# An antibody Fv against a bacterial toxin

The starting design is an antibody Fv that meets its target, a bacterial toxin, mainly through the heavy-chain loops. Its structures, and the effects of changing it, come from computational prediction and may differ from real binding.

Target sequence: MCATLYSMKPINWNSTKNQQLISERGISFEDIVFYLQQGALLDDTEHPNSDKYPNQRVFVINIDDYAYLVPYVENQKEIFLKTVIPSRKATKQYLGES

Starting design: VH: QVQLQESGPGLVKPSETLSLTCTVSGGSSLINLGLWGWIRQPPGKGLEWIGSILGAEITNYNPSLKSRVTISVDTSKNQFSLKMNSMTAADTAVYYCARLANIRLRSTRGRPLRIILYWGQGTLVTVSS VL: QSALTQPPSVSGAPGQRVAISCTGSSANIGAGYGAHWYQQLPRTAPKLLIYGNDKRHSGVPDRFSGSQSGTSASLVITGLQPEDEADYFCQSFDSSLNALVFGTGTKVTVL

Backbone model:
């Protein structure tokens, strides 16, 4: 499954993982593309566990009251989304405390 | 963390065009996914939003400046730019580039909180003969 | 012309409480676009303090707090410190202008 944003590489993902995310969290990779198009990207950083996940980067995206981490890899042909993880730590860091 | 650095001339003659560039570094790798903007501040005065660009394509400009402003993205250089025509002495200001974001909470019911997350250091532009 | 109005200055002694008002309208703060606050230390760029009326950005001390009532917002600094001497700006989105709008700015002086 893939989606294309303006003037950039296609965004792809594993379709089985996408169905798992939908069933477990109610969030799809298509939702992630939509939120990127709405200005919800808070940050784009190196993976915090670079020893275990070398060459992965992470989108930090606001959805509702949370910040979500979206690990991805990028090569010359595509951006490949790995998963979507709600993060209490990132919510505190990027969306603050109330 | 994202770092933003303005570059361009510090002096512009009246009626000429200002051209500023913002170089994005420090972790952000996909400039054409972000929401980027320009803000200015005349010396000793308040802040004025100039405009923004989302996804390298969708622009929104301050209505008071819209006729003279263009914001664009150069993905190959990880840069975005401001062009402002017909400069006058009233346009003398510190110009900031910035990273913006739209934050939506359940309490906002789909209405985005449109905020400025990170600012560049600013560059003074003087309009003078 | 600013759609958001702030007092030009406020002052307090170290340890005191100061409050900064931001008066908006039904087209901006009153429409639910929130009030966001920036601190600008002398000769530096502004820095985000509070967004969404009352949410502190990462690293901002809890002596800074914000609130909203009707079409207006307030930034409160308790336990005022010398390093809090700065200019403070509120910001929102105005639906009638389709634009981000800033307050007129408030200089906080620590006596």
């Amino acid at each position: 499954m893939c989606a294309t944003l303006y003037s950039m590489k296609p965004i792809n993902w594993n379709s089985t993982k996408n169905q798992q995310l939908i069933s477990e969290r109610g969030i799809s990779f298509e939702d992630i593309v939509f939120y990127l198009q709405q200005g919800a990207l808070l940050d784009d950083t190196e993976h915090p566990n670079s020893d275990k996940y070398p060459n992965q980067r992470v989108f930090v995206i606001n959805i509702d009251d949370y910040a979500y981490l979206v690990p991805y890899v990028e090569n010359q042909k595509e951006i490949f989304l790995k998963t979507v993880i709600p993060s209490r730590k990132a919510t505190k860091q990027y969306l603050g405390e109330s | 963390q994202v770092q933003l650095q303005e570059s361009g001339p510090g002096l512009v003659k009246p009626s000429e065009t200002l051209s500023l560039t913002c170089t994005v570094s420090g972790g952000s790798s996909l400039i054409n996914l972000g929401l980027w903007g320009w803000i200015r501040q005349p010396p000793g005065k308040g802040l004025e939003w100039i405009g923004s660009i989302l996804g390298a394509e969708i622009t929104n400009y301050n209505p008071s400046l819209k006729s003279r402003v263009t914001i664009s993205v150069d993905t190959s250089k990880n840069q975005f730019s401001l062009k402002m025509n017909s400069m006058t002495a009233a346009d003398t200001a510190v110009y900031y580039c910035a990273r913006l974001a739209n934050i939506r909470l359940r309490s906002t019911r789909g209405r985005p909180l449109r905020i400025i997350l990170y600012w560049g250091q600013g560059t003074l532009v003087t309009v003078s003969s | 012309q600013s759609a958001l109005t702030q007092p030009p200055s406020v002052s307090g002694a170290p340890g005191q409480r100061v409050a900064i008002s931001c008066t908006g309208s039904s087209a901006n703060i009153g429409a639910g676009y929130g009030a966001h606050w920036y601190q600008q230390l002398p000769r530096t760029a502004p820095k985000l303090l509070i967004y969404g009326n009352d949410k502190r950005h990462s690293g901002v001390p809890d002596r800074f707090s914000g609130s909203q009532s009707g079409t207006s917002a307030s930034l409160v600094i308790t336990g005022l410190q010398p390093e809090d001497e700065a200019d403070y700006f509120c910001q929102s989105f105005d639906s009638s202008l389709n634009a981000l709008v800033f307050g007129t700015g408030t200089k906080v002086t620590v006596l």

Residues are numbered sequentially along each chain. In CDR-H1, heavy-chain S29 hydrogen-bonds to target D44 and R57, while L30 and L33 cover a hydrophobic patch around target F59. CDR-H2 touches target Y6 and G39. CDR-H3 hydrogen-bonds along target Q38, G39 and L41, sets I103 against target L42 and L95, and pairs R106 with target D65. The light chain meets the target's C-terminal end.

## CDR-H1 and the flanks of CDR-H3

The heavy-chain S29N variant is built from the starting design and is predicted to bind neither more nor less strongly. Asparagine keeps the backbone hydrogen bond to target D44 but gives up serine's contacts with R57, apparently at little cost. Serine stays.

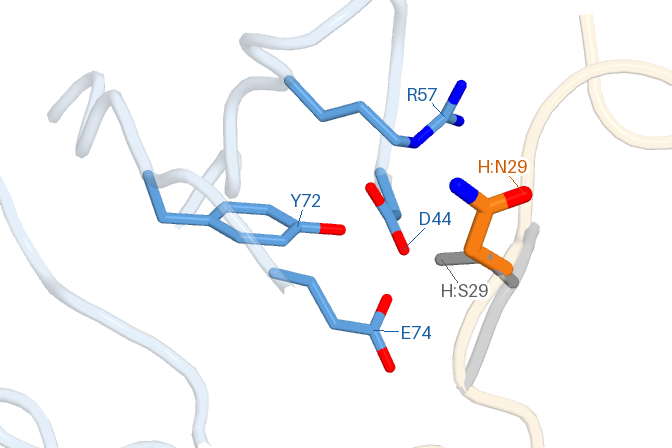
Heavy-chain S29N near target D44, R57, Y72 and E74, with the old side chain gray, the new one orange and target residues blue. Each close-up shows one of several predicted models, with close polar atoms joined by dashes; the text counts only contacts that most of the models share.

The predicted effect of heavy-chain P112L is negative. This CDR-H3 proline has no steady target contact, and leucine only grazes target Q38. Elsewhere, heavy-chain I103 leaves target L95, and S29 and R104 each lose a hydrogen bond. Proline restricts the backbone, so it may help shape the loop here, and it is kept.

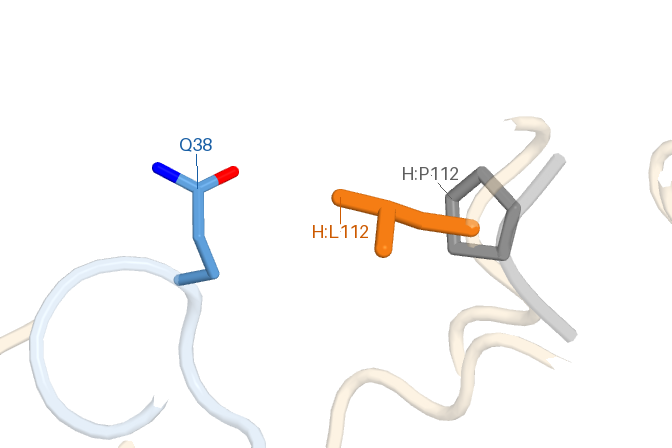
Heavy-chain P112L beside target Q38.

If heavy-chain A101V is made, the Fv is expected to bind better. Alanine only skims target G39, L41 and L42, whereas valine rests against L42, even as heavy-chain L117 draws away from it. The two added methyl groups probably cover this hydrophobic side chain more fully. This variant becomes the running best.

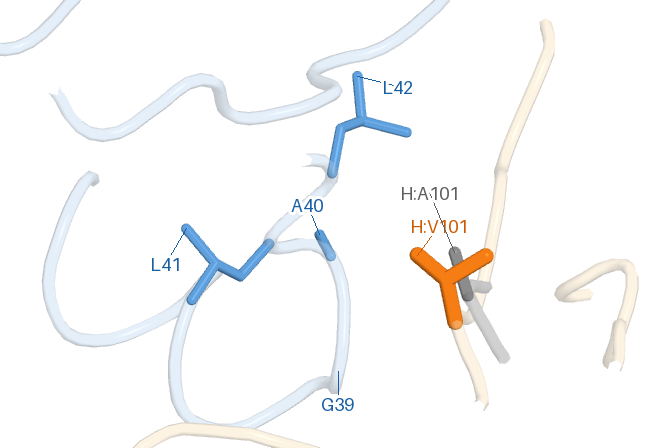
Heavy-chain A101V with target G39, A40, L41 and L42.

Relative to the running best, heavy-chain L30I is predicted to bind worse. Leucine now lies against target L41 and D44, and isoleucine trades both for F59. The two are equally large, so branching closer to the backbone is the likely problem. Leucine stays.

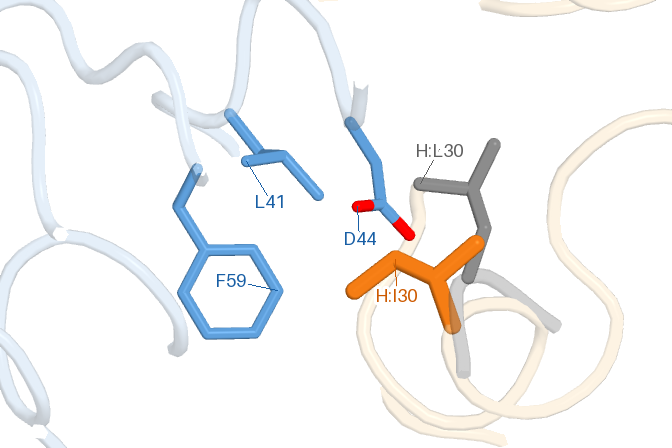
Heavy-chain L30I among target L41, D44 and F59.

## CDR-H3 and the periphery of CDR-H1

Carrying heavy-chain R106S, the Fv forms a modelled interaction that matches that of the running best. The salt bridge to target D65 goes, but the backbone hydrogen bond survives and the serine hydroxyl adds another to D65. Heavy-chain V101 also reaches target A40. The positive charge seems dispensable, though the substitution is not adopted.

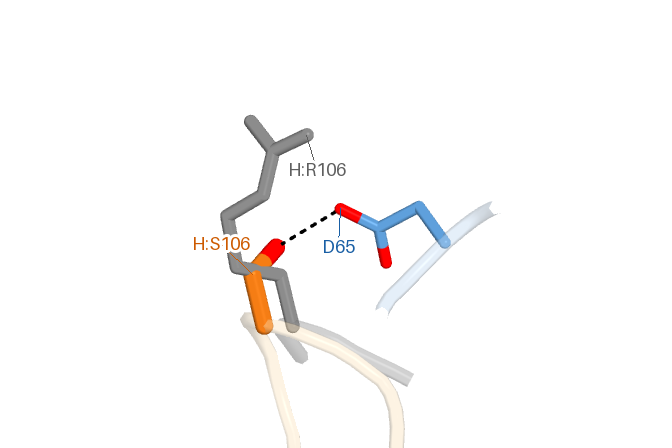
Heavy-chain R106S facing target D65.

The heavy-chain R104S+R106N variant is, by prediction, a much weaker binder. R104 had hydrogen-bonded to target Q38 and N62, and R106 to D65. With both arginines replaced, the Fv finds no reliable placement, so there are no new contacts to interpret and neither substitution can be singled out. Both are dropped.

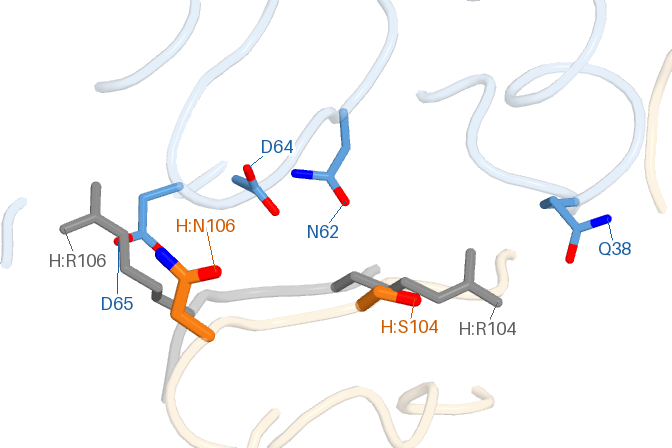
Heavy-chain R104S+R106N laid onto the earlier design's pose, with target Q38, N62, D64 and D65.

The computed effect of heavy-chain L105R+L117M is negative. Methionine sits more closely against target L42 than leucine did, but the new arginine only brushes D64. Its neighbor, heavy-chain R106, loses all its contacts with target D65, which may outweigh a new hydrogen bond from heavy-chain N102 to target N62. Both leucines stay.

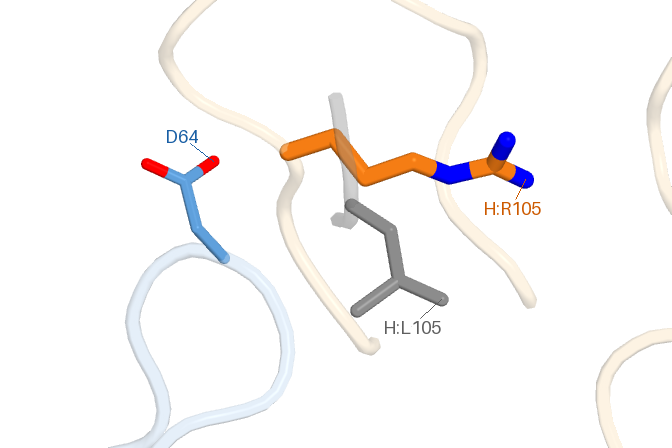
Heavy-chain L105R near target D64, with the old binder laid onto the new pose.

With heavy-chain G26E, the Fv is expected to bind equally well. Glycine lies at the fringe of the interface, just reaching target R57. Glutamate could in principle pair with that arginine but makes no lasting contact. Small gains elsewhere do not alter the result, and glycine stays.

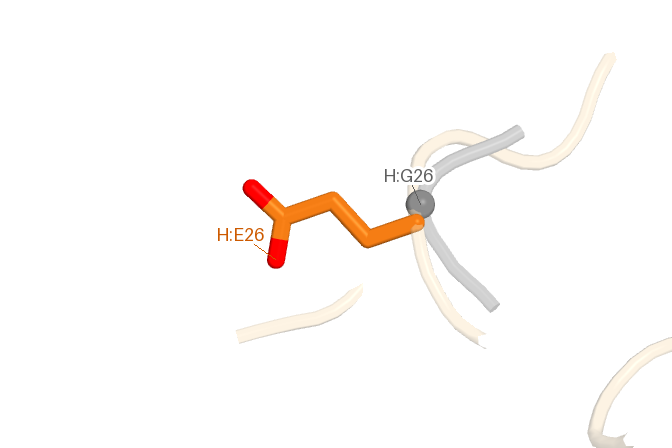
Heavy-chain G26E, with no target residue close enough to be drawn.

Heavy-chain N32Y+I103H is predicted to bind far worse than the running best. N32 had touched target M8, and I103 had nestled against L42 and L95. The variant has no dependable pose. A polar histidine may suit those leucines poorly, or tyrosine may crowd M8. Neither is kept.

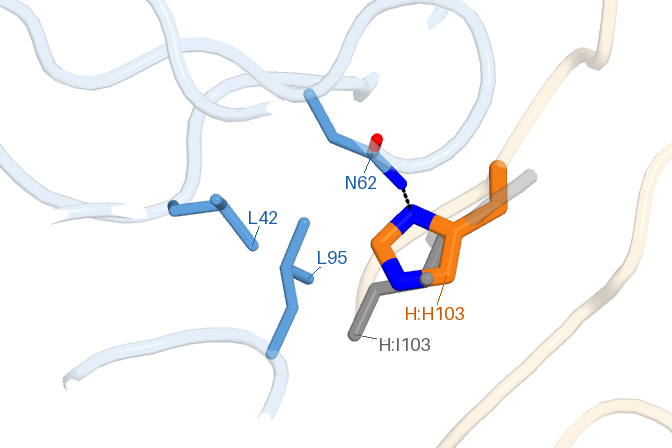
Heavy-chain I103H with target L42, N62 and L95.

## The target's strands and acidic loop

Carrying heavy-chain S29N, this time alongside A101V, the Fv forms a predicted interaction stronger than that of the running best. Serine here bonds only to target Y72. Asparagine, whose amide both donates and accepts hydrogen bonds, reaches Y72 and E74, lies against F59 and bonds to D44 through its backbone. Neighboring heavy-chain S28 and L30 gain contacts too, although V101 leaves target L42.

The same substitution was neutral earlier, so its value seems to depend on how the loop is seated. A101V+S29N is the new running best.

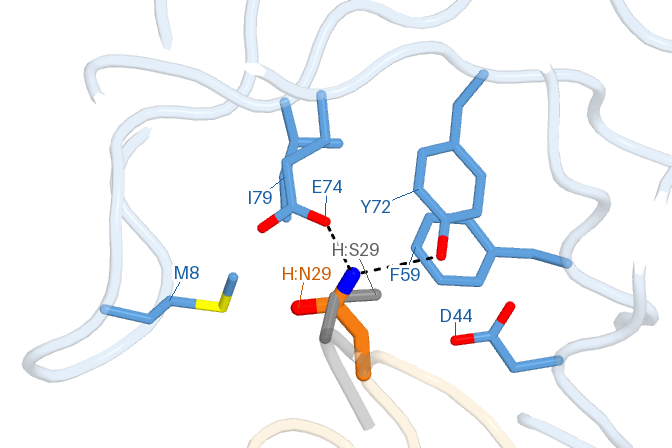
Heavy-chain S29N with target D44, F59, Y72 and E74.

The heavy-chain R106N variant is modelled as a much weaker binder. Asparagine retains hydrogen bonding to target D65 but loses the salt bridge and the contact with D64. Serine also lacked the salt bridge and was tolerated in an earlier background, so the contacts do not explain a loss this large. Arginine stays.

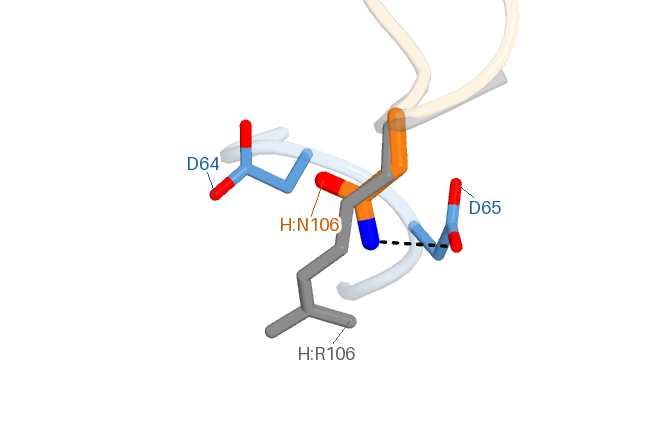
Heavy-chain R106N beside target D64 and D65.

The expected effect of heavy-chain N29G+I58S is negative. Glycine loses everything asparagine had with target D44, F59, Y72 and E74, and heavy-chain S28 and L30 also shed contacts. Position 58 makes no steady contact with either side chain, so N29G is the likelier cause, though it is not tested alone. The pair is dropped.

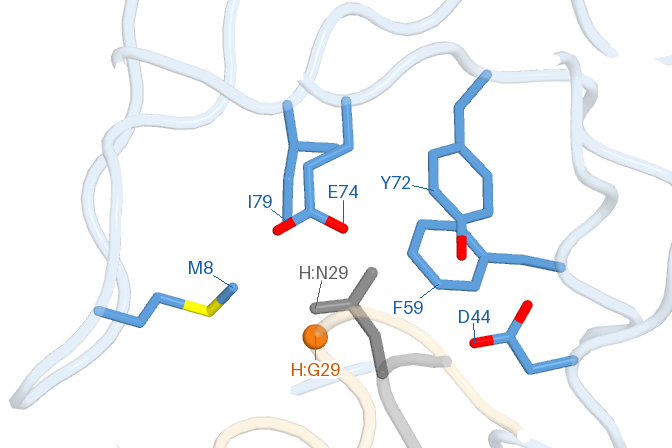
Heavy-chain N29G with target D44, F59, Y72 and E74.

If heavy-chain S28Q+I103Q is made, the Fv is predicted to bind far worse. Q28 keeps serine's contacts and adds a hydrogen bond to target E74. Q103 abandons target L42 and L95 for N62 and D65, while heavy-chain R104 loses hydrogen bonds to target Q38 and N62. New polar contacts apparently cannot make up for a displaced hydrophobic anchor. Neither substitution is kept.

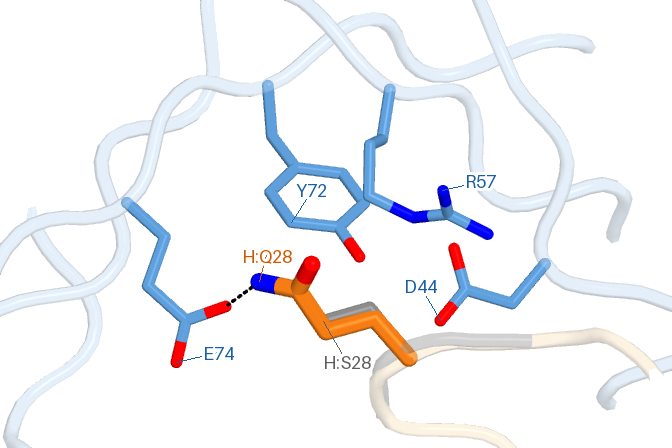
Heavy-chain S28Q with target D44, R57, Y72 and E74.

## The light chain, CDR-H2 and the base of CDR-H3

Relative to the running best, light-chain Y51L+S58D is predicted to bind better. Leucine at framework position 51 gives up tyrosine's hydrogen bond to the backbone of target L95 but still rests against that residue. Aspartate in CDR-L2 sits closer to target Q93 than serine did.

Heavy-chain L33, R99 and V101 also gain contacts at target L41 and L42, suggesting that the whole Fv settles more snugly. The credit cannot be divided between the substitutions, and both enter the running best.

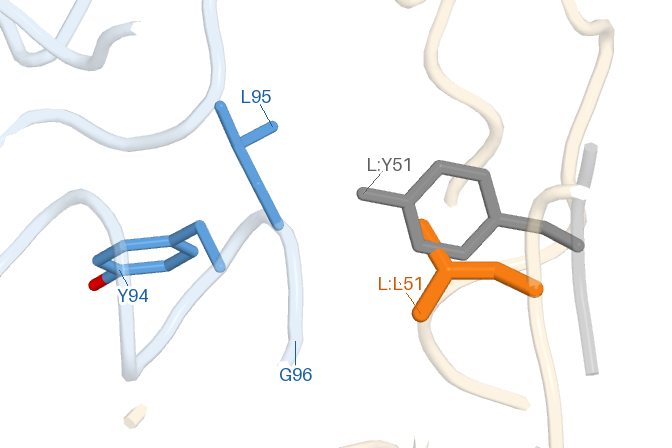
Light-chain Y51L with target Y94, L95 and G96.

Carrying heavy-chain E57D, the Fv forms a computed interaction that matches that of the running best. This CDR-H2 glutamate only grazes target Y6, and the shorter aspartate falls out of steady contact. So faint a contact probably contributes little. Glutamate stays.

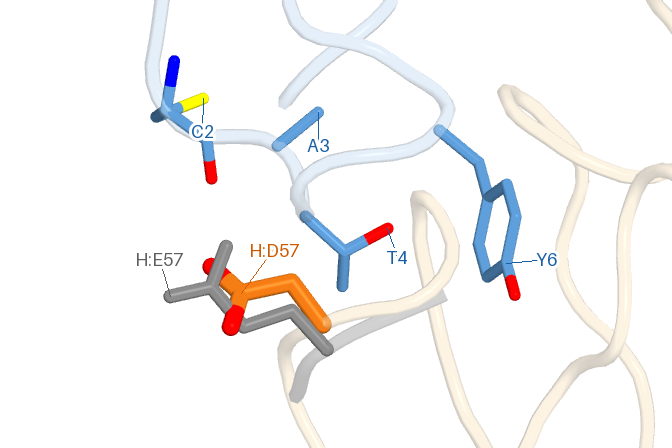
Heavy-chain E57D near target C2, A3, T4 and Y6.

The heavy-chain P112L+L117Y variant is predicted to be neither stronger nor weaker. L112 again skims target Q38, while Y117 leans on L42 and hydrogen-bonds to the backbone of Y94. However, heavy-chain I103 shifts from target L42 toward N62, and heavy-chain R104 loses its bond to the target Q38 backbone. Gains and losses may cancel, and the pair is not adopted.

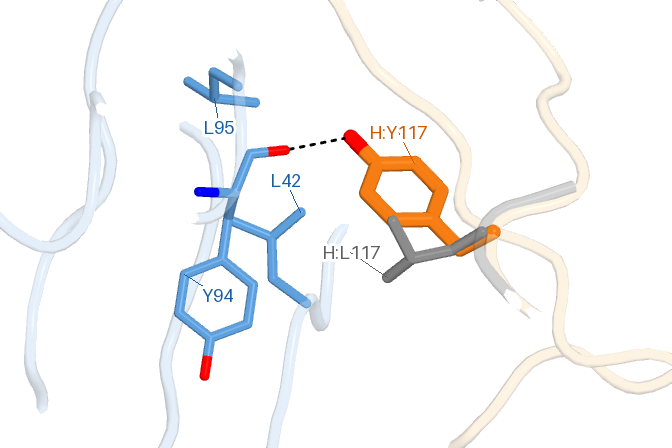
Heavy-chain L117Y with target L42, Y94 and L95.

The modelled effect of heavy-chain G55A+L113V is neutral. Position 55 exchanges a glancing contact with target Y6 for one with S7, and position 113 makes no steady contact either way. Heavy-chain I103 and R104 lose contacts with target L42 and Q38 but find others at N62 and D64, perhaps compensating. The running best is unchanged.

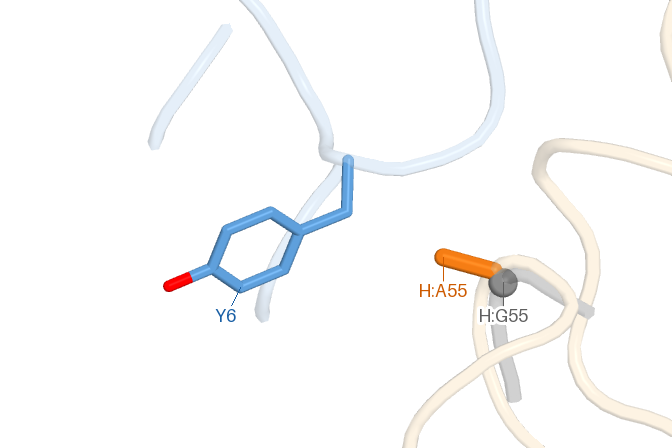
Heavy-chain G55A beside target Y6.

## What the target asks of a binder

The best design overall carries heavy-chain S29N+A101V and light-chain Y51L+S58D. It is predicted to bind far better than the starting design, with a confidently modelled interface.

Final design: VH: QVQLQESGPGLVKPSETLSLTCTVSGGSNLINLGLWGWIRQPPGKGLEWIGSILGAEITNYNPSLKSRVTISVDTSKNQFSLKMNSMTAADTAVYYCARLVNIRLRSTRGRPLRIILYWGQGTLVTVSS VL: QSALTQPPSVSGAPGQRVAISCTGSSANIGAGYGAHWYQQLPRTAPKLLILGNDKRHDGVPDRFSGSQSGTSASLVITGLQPEDEADYFCQSFDSSLNALVFGTGTKVTVL

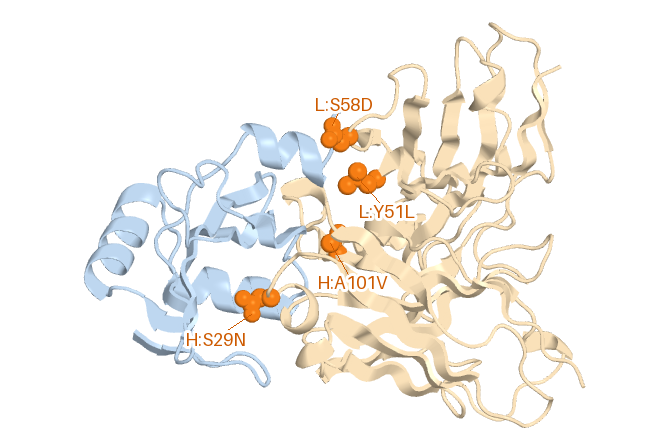
The whole final complex, with the target pale blue, the binder pale orange and side chains that differ from the start as orange spheres.

The predictions favor aliphatic cover for target L41, L42 and L95, supplied by heavy-chain L30, L33, V101 and I103 and by light-chain L51, the last tested only together with D58. With V101 in place, they favor asparagine at heavy-chain 29, bonding to target Y72 and E74. Heavy-chain R99, N102 and R104 add hydrogen bonds along target Q38 to L42. At heavy-chain 106, facing target D65, arginine is the safest choice, although serine is tolerated where tried.

The predictions disfavor heavy-chain L30I, R106N and, on its own, P112L. Polar replacements for heavy-chain I103, along with N29G, R104S and L105R, also appear in variants with weaker predicted binding, but always with a second substitution, so those warnings are less certain. The changes tried at heavy-chain 26, 55, 57 and 113, which have little or no target contact, make no clear predicted difference.